# Tuning a minibinder against YdeE

The target is the putative transcriptional regulator YdeE: MTIQQHSGFYVVGVAARTDNTAERNGKGKIGEIWHRLLRDNLAAKIPNKLGIDLIAVYTDYEKDHSGQYTYLLGLPVSSIHNVPAKFVAKHIPGGRYAVVTSNRGPVTKVVPETWQRIWSMSVAELGGTRSFRADYEVYDQRSADPEKAQIEVYVGLR

The starting binder has 66 residues: DEELSEEDREALREFMEMYERTVARIKEEMEKSGEEDLYRLKSYVYIMLAMLLYHYQQLLEKIRRR

The binder's second helix lies across a largely hydrophobic patch formed by the target's Trp34, Leu38, Ile52, Leu54 and Val107. Its first helix meets the target's loop from Ser143 to Lys148, which includes the acidic Asp145 and Glu147. All structures and effects on binding here are a model's predictions, not measurements. Each mutant is built on, and compared with, the best binder so far, called the parent.

1. The mutant combining R21H, Y39N, L52F and Q57Y is predicted to be strongly deleterious. In the parent, Arg21 forms a salt bridge with the target's Asp145, while Tyr39, Leu52 and Gln57 rest against the target's Gly26, Pro146 and Asn41, respectively. The model cannot place the mutant reliably, so there are no new contacts to explain the loss.

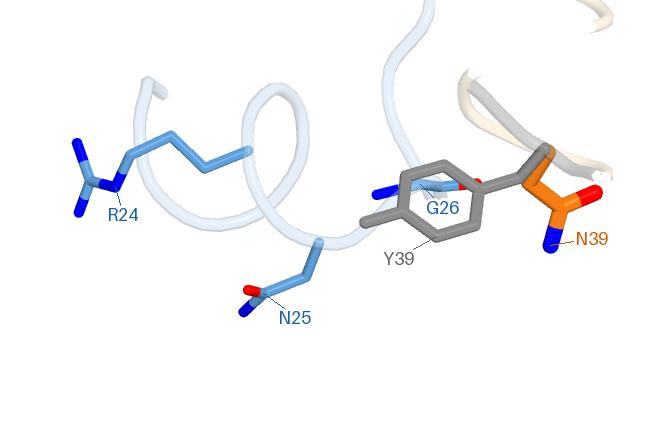
Y39N near the target's Arg24, Asn25 and Gly26, with the old side chain in gray, the new one in orange and target residues in blue. Dashes in these pictures mark polar contacts in a single prediction; only those that persist from model to model count as bonds in the text.

2. Y39G is predicted to be beneficial. Tyr39 leans on the target's Gly26, which the glycine only grazes, and elsewhere the binder's Arg25 gains a salt bridge with the target's Glu147. Removing the bulky ring may let the binder settle more comfortably. This mutant becomes the parent.

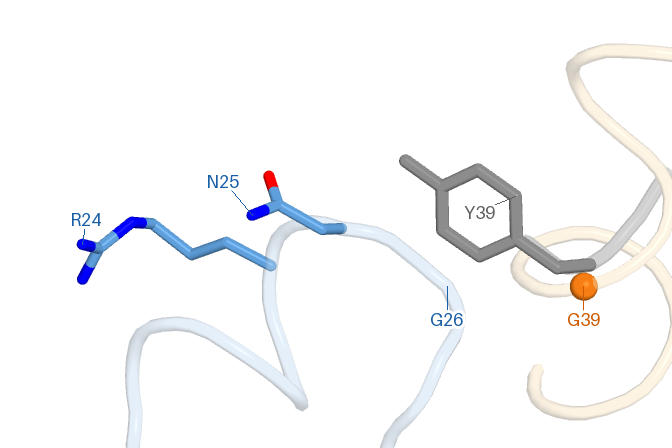
Y39G beside the target's Arg24, Asn25 and Gly26.

3. Together, E17R, M18I, R40V and Y46D are predicted to be neutral. Position 17 has no lasting contact either way, Ile18 takes over Met18's packing against the target's Asp145, and position 40 still only brushes the target. Asp46 keeps Tyr46's contacts with the target's Gly31 and His35 but not Glu32, suggesting that the ring is dispensable. The parent stays.

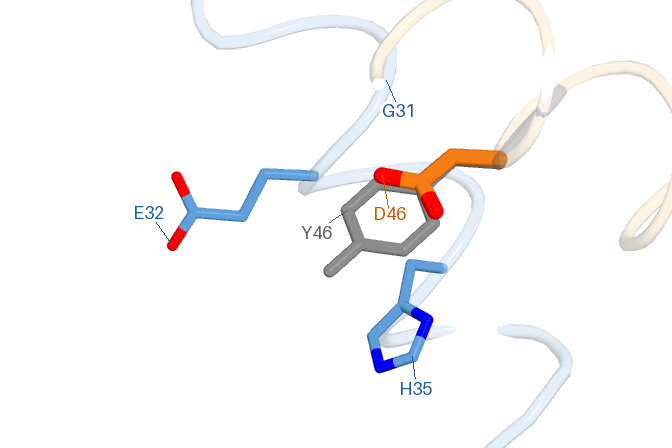
Y46D with the target's Gly31, Glu32 and His35.

4. For H55S, the prediction is neutral. His55 packs against the target's Ala144, whereas serine hydrogen-bonds to that residue's backbone. The trade appears even, and His55 is retained.

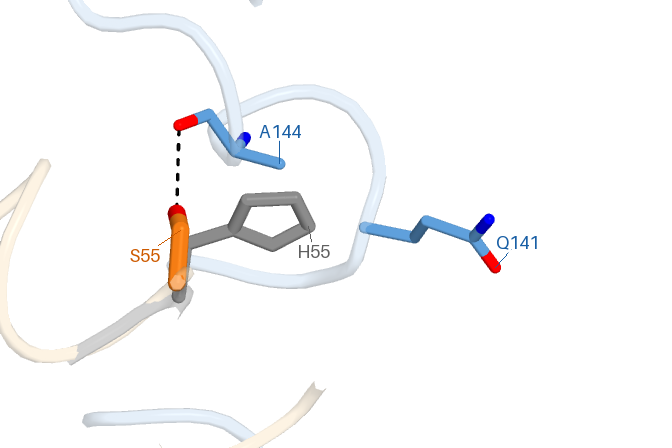
H55S near the target's Gln141 and Ala144.

5. R21H, Y46T, A50Y and H55A are predicted to be deleterious as a set. His21 lies against the target's Glu147 and Lys148 but lacks Arg21's salt bridge to Asp145. Tyr50 extends Ala50's contacts with the target's Trp34 and Leu38 to Arg39 and His35, hydrogen-bonding to the latter. Thr46 and Ala55 keep most of the old contacts, while the binder's Ile47 loses the target's Thr108. The missing bridge or extra bulk at position 50 could be responsible, and the set is dropped.

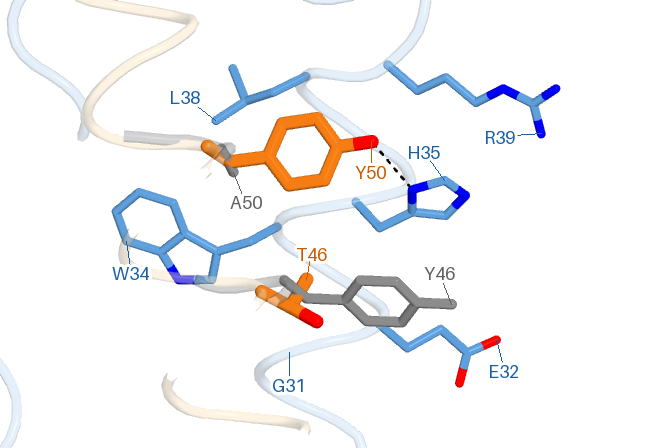
A50Y and Y46T among the target's Gly31, Glu32, Trp34, His35, Leu38 and Arg39.

6. With Y44E, A50V, L52Y and Y54M, the predicted effect is strongly deleterious. The first three keep their target partners. Tyr54, however, packs against the target's Leu38, Ile52 and Leu54 and hydrogen-bonds to the Ile52 backbone, while methionine holds only Leu54. The binder's Tyr46 and Ile47 also slip off the target's Gly31. Losing Tyr54 is a plausible cause, though it is not isolated here.

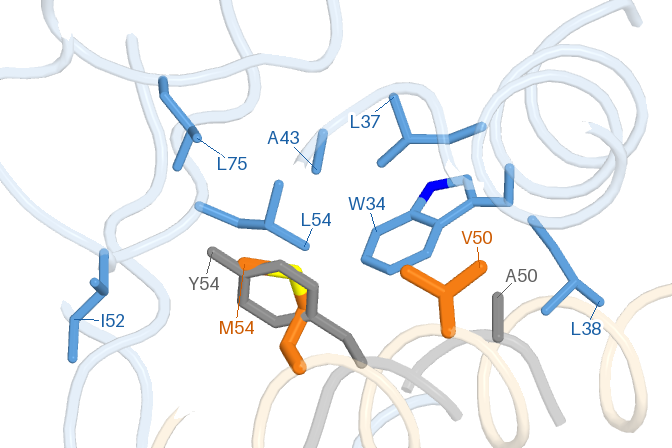
Y54M and A50V with the target's Trp34, Leu38, Ile52 and Leu54.

7. The combination of T22V, Y44N, Y46D and M48K is predicted to be beneficial. Lys48 keeps Met48's packing against the target's Pro146 and Glu147, reaches Thr108 and forms a salt bridge with Glu147, while the binder's Arg25 loses its own. Lysine suits this spot by offering both a hydrocarbon stem and a positive tip. Val22 sits against the target's Pro146 and Glu147, which threonine only skims; Asn44 stays on Thr108, and Asp46 on Gly31 and His35. The binder's Ser43 also gains a hydrogen bond to the target's Gly31 backbone. The credit cannot be divided, and all four pass into the new parent.

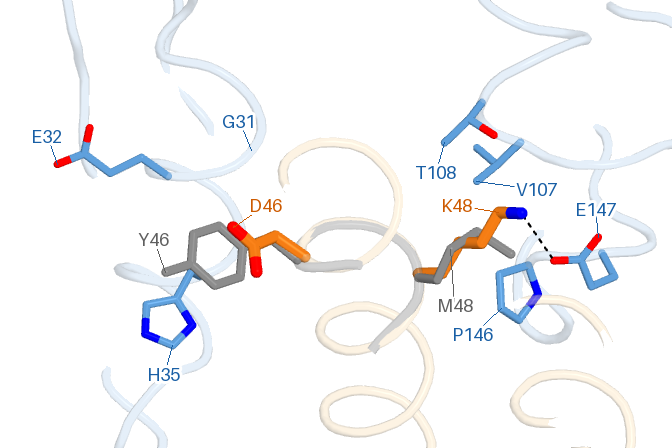
M48K and Y46D with the target's Gly31, His35, Thr108, Pro146 and Glu147.

8. E20R is predicted to have a neutral effect. Neither side chain makes a stable contact with the target, which probably explains why reversing the charge matters so little. Glu20 remains.

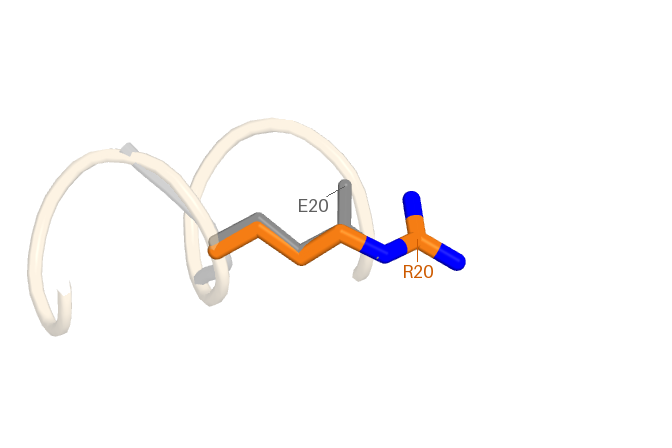
E20R, with no target residue close enough to be drawn.

9. H55S, now on the newer parent, is predicted to be neutral. Packing against the target's Ala144 again gives way to a hydrogen bond with its backbone, and the binder's Glu29 comes near the like-charged Glu147 of the target. The parent is unchanged.

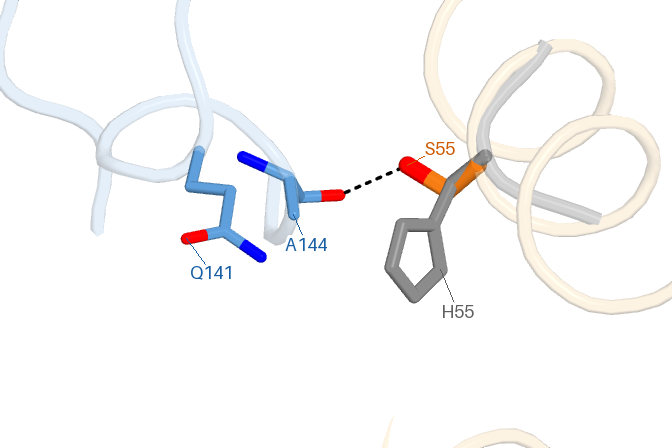
H55S alongside the target's Gln141 and Ala144.

10. Combining R25Q, N44D, D46S and L53Q gives a neutral prediction. Gln25 and Asp44 preserve the packing against the target's Glu147 and Thr108, respectively. Ser46 keeps the target's Gly31 but lets go of His35, and position 53 still just grazes Leu38. These sites seem to accept varied polar side chains, but none of the mutations is kept.

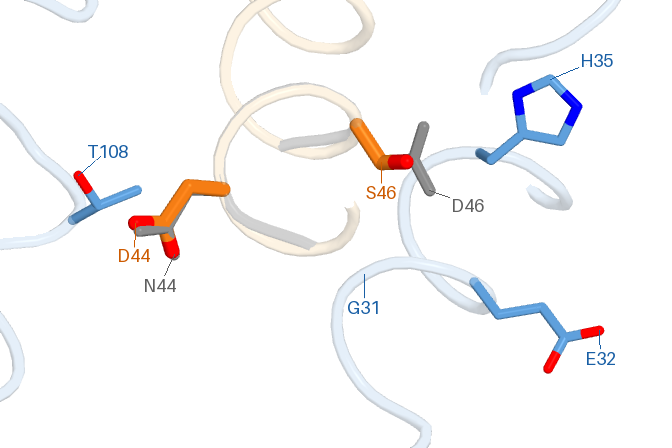
D46S and N44D near the target's Gly31, Glu32, His35 and Thr108.

11. The prediction for Y54W is neutral. Tryptophan preserves tyrosine's packing and its hydrogen bond to the target's Ile52 backbone, and it also reaches the target's Ala43 and Leu75. Meanwhile the binder's Gln57 loses the target's Asn41. Either large, hydrogen-bonding aromatic appears to serve, and Tyr54 stays.

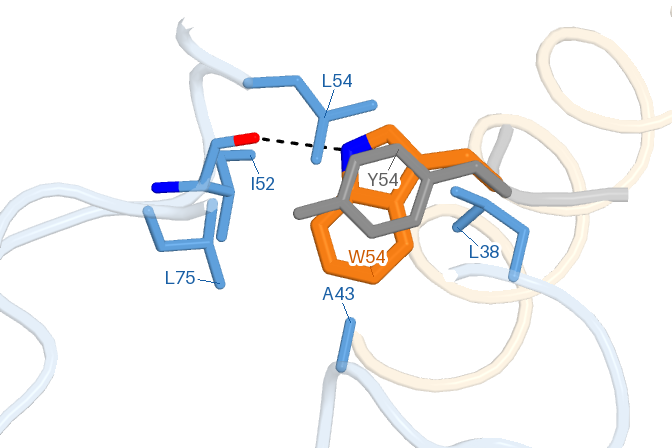
Y54W among the target's Leu38, Ala43, Ile52, Leu54 and Leu75.

12. Q57T is predicted to be neutral. Gln57 touches the target's Asn41, while the shorter threonine finds no steady partner. That contact seems to contribute little, and the parent stands.

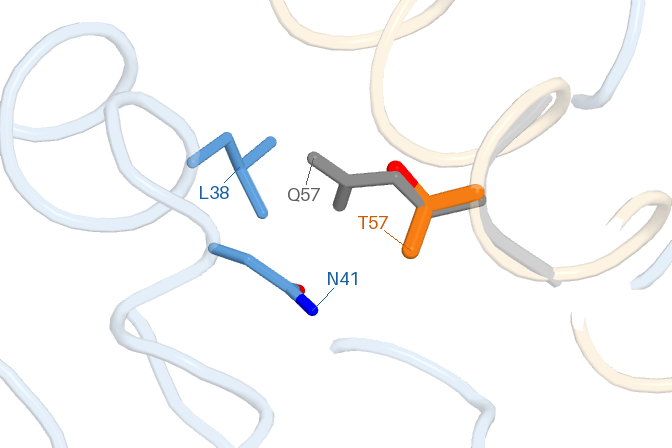
Q57T near the target's Leu38 and Asn41.

13. L53V comes out neutral in the prediction. Both side chains only brush the target's Leu38, so shortening this one presumably gives up little. Leu53 is retained.

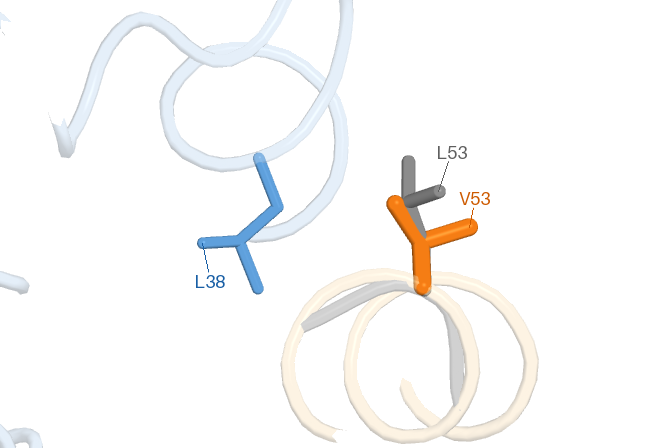
L53V beside the target's Leu38.

14. M51W is predicted to be strongly deleterious. Met51 nestles among the target's Trp34, Val107, Ser143 and Pro146. Tryptophan loses Val107 and Pro146, reaching instead to the target's Leu54 and Tyr139 and hydrogen-bonding to Ser143, while the binder's Val22 loses the target's Glu147. The rigid ring probably fits this pocket less well than flexible methionine, despite the new hydrogen bonds. Met51 stays.

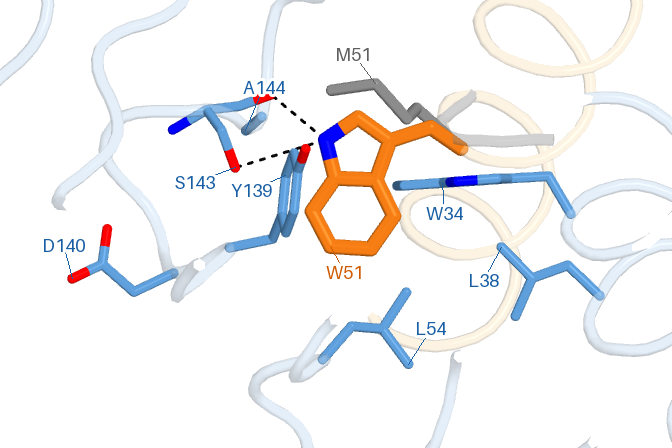
M51W among the target's Trp34, Leu54, Tyr139 and Ser143.

15. For R40I, the predicted effect is neutral. Arg40 lies against the target's Arg24 and Gly26, and isoleucine keeps only Arg24. Neither the charge nor the longer reach seems important, and the parent carries on.

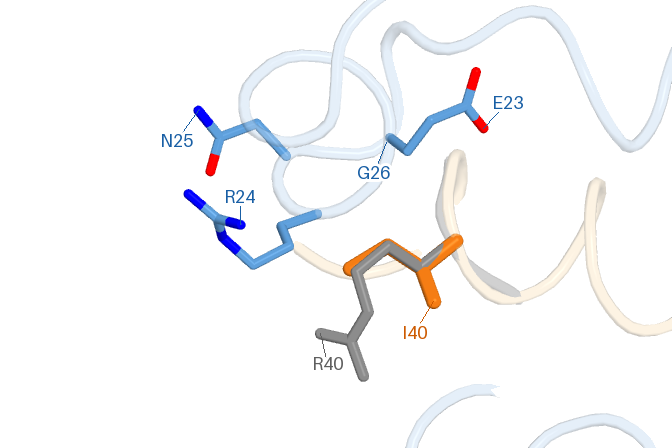
R40I next to the target's Glu23, Arg24, Asn25 and Gly26.

16. K48L, M51A, L53F and Y54S together are predicted to be strongly deleterious. Leu48 gives up the salt bridge to the target's Glu147. Ala51 retains only the target's Pro146, and Ser54 only Leu38, without the backbone hydrogen bond. Phe53 gains packing against the target's Leu38 and Arg39, but this apparently cannot offset the combined losses. The mutant is discarded.

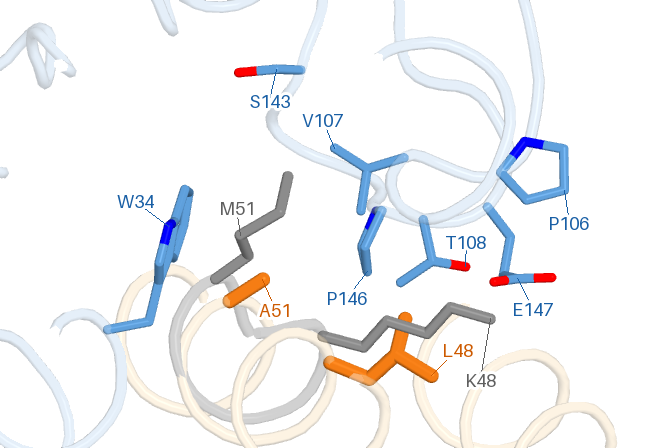
K48L and M51A with the target's Trp34, Val107, Thr108, Ser143, Pro146 and Glu147.

17. The set M51F, L52F, L53V and Y54H is predicted to be strongly deleterious. Phe51 keeps methionine's partners and adds the target's Tyr139, and Val53 packs against Leu38, but Phe52 loses Pro146. His54 keeps the hydrogen bond to the target's Ile52 backbone without packing against that residue. Farther along the helix, the binder's Arg40 and Ser43 lose their contacts. The new rings may shift the helix, though no single mutation can be blamed.

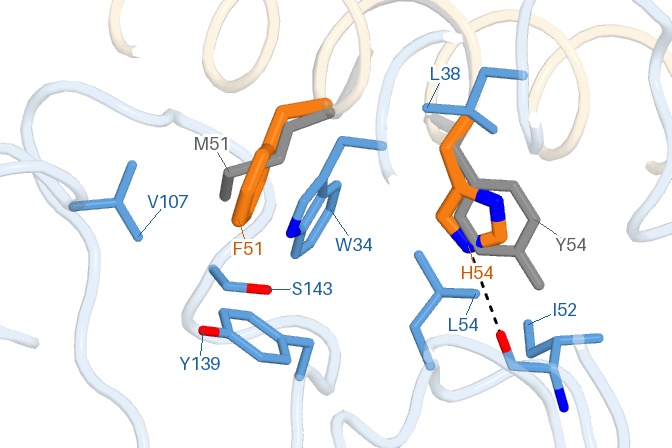
M51F and Y54H among the target's Trp34, Leu38, Ile52, Leu54, Val107 and Tyr139.

The best design is mutant 7, which carries T22V, Y39G, Y44N, Y46D and M48K and is predicted to bind far better than the starting binder: DEELSEEDREALREFMEMYERVVARIKEEMEKSGEEDLGRLKSNVDIKLAMLLYHYQQLLEKIRRR

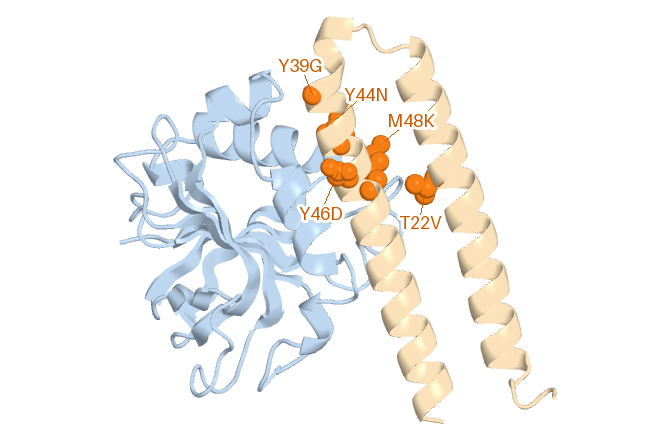
The final complex, with the target in pale blue, the binder in pale orange and side chains that differ from the start as orange spheres.

The predictions favor a hydrophobic center on the binder's second helix. Position 51 suits a flexible methionine between the target's Trp34, Val107 and Pro146. Position 54 suits tyrosine or tryptophan, which cover the target's Leu38, Ile52 and Leu54 while hydrogen-bonding to its backbone. Ile47, Ala50 and Leu52 complete this face of the binder, although none was tested alone.

Around that center, the favored design has glycine at position 39, Val22 against the target's acidic loop, and positive side chains at 21 and 48 paired with the target's Asp145 and Glu147. Positions 44 and 46 accept small polar residues, while 20, 40, 53, 55 and 57 tolerate the single mutations tried.

The clearest thing to avoid is tryptophan at position 51. Mutants with larger residues at 50 or 52, smaller ones at 54, or histidine at 21 are also predicted to be deleterious, though always in combination with other mutations. At this site, a close fit appears to matter more than extra bulk.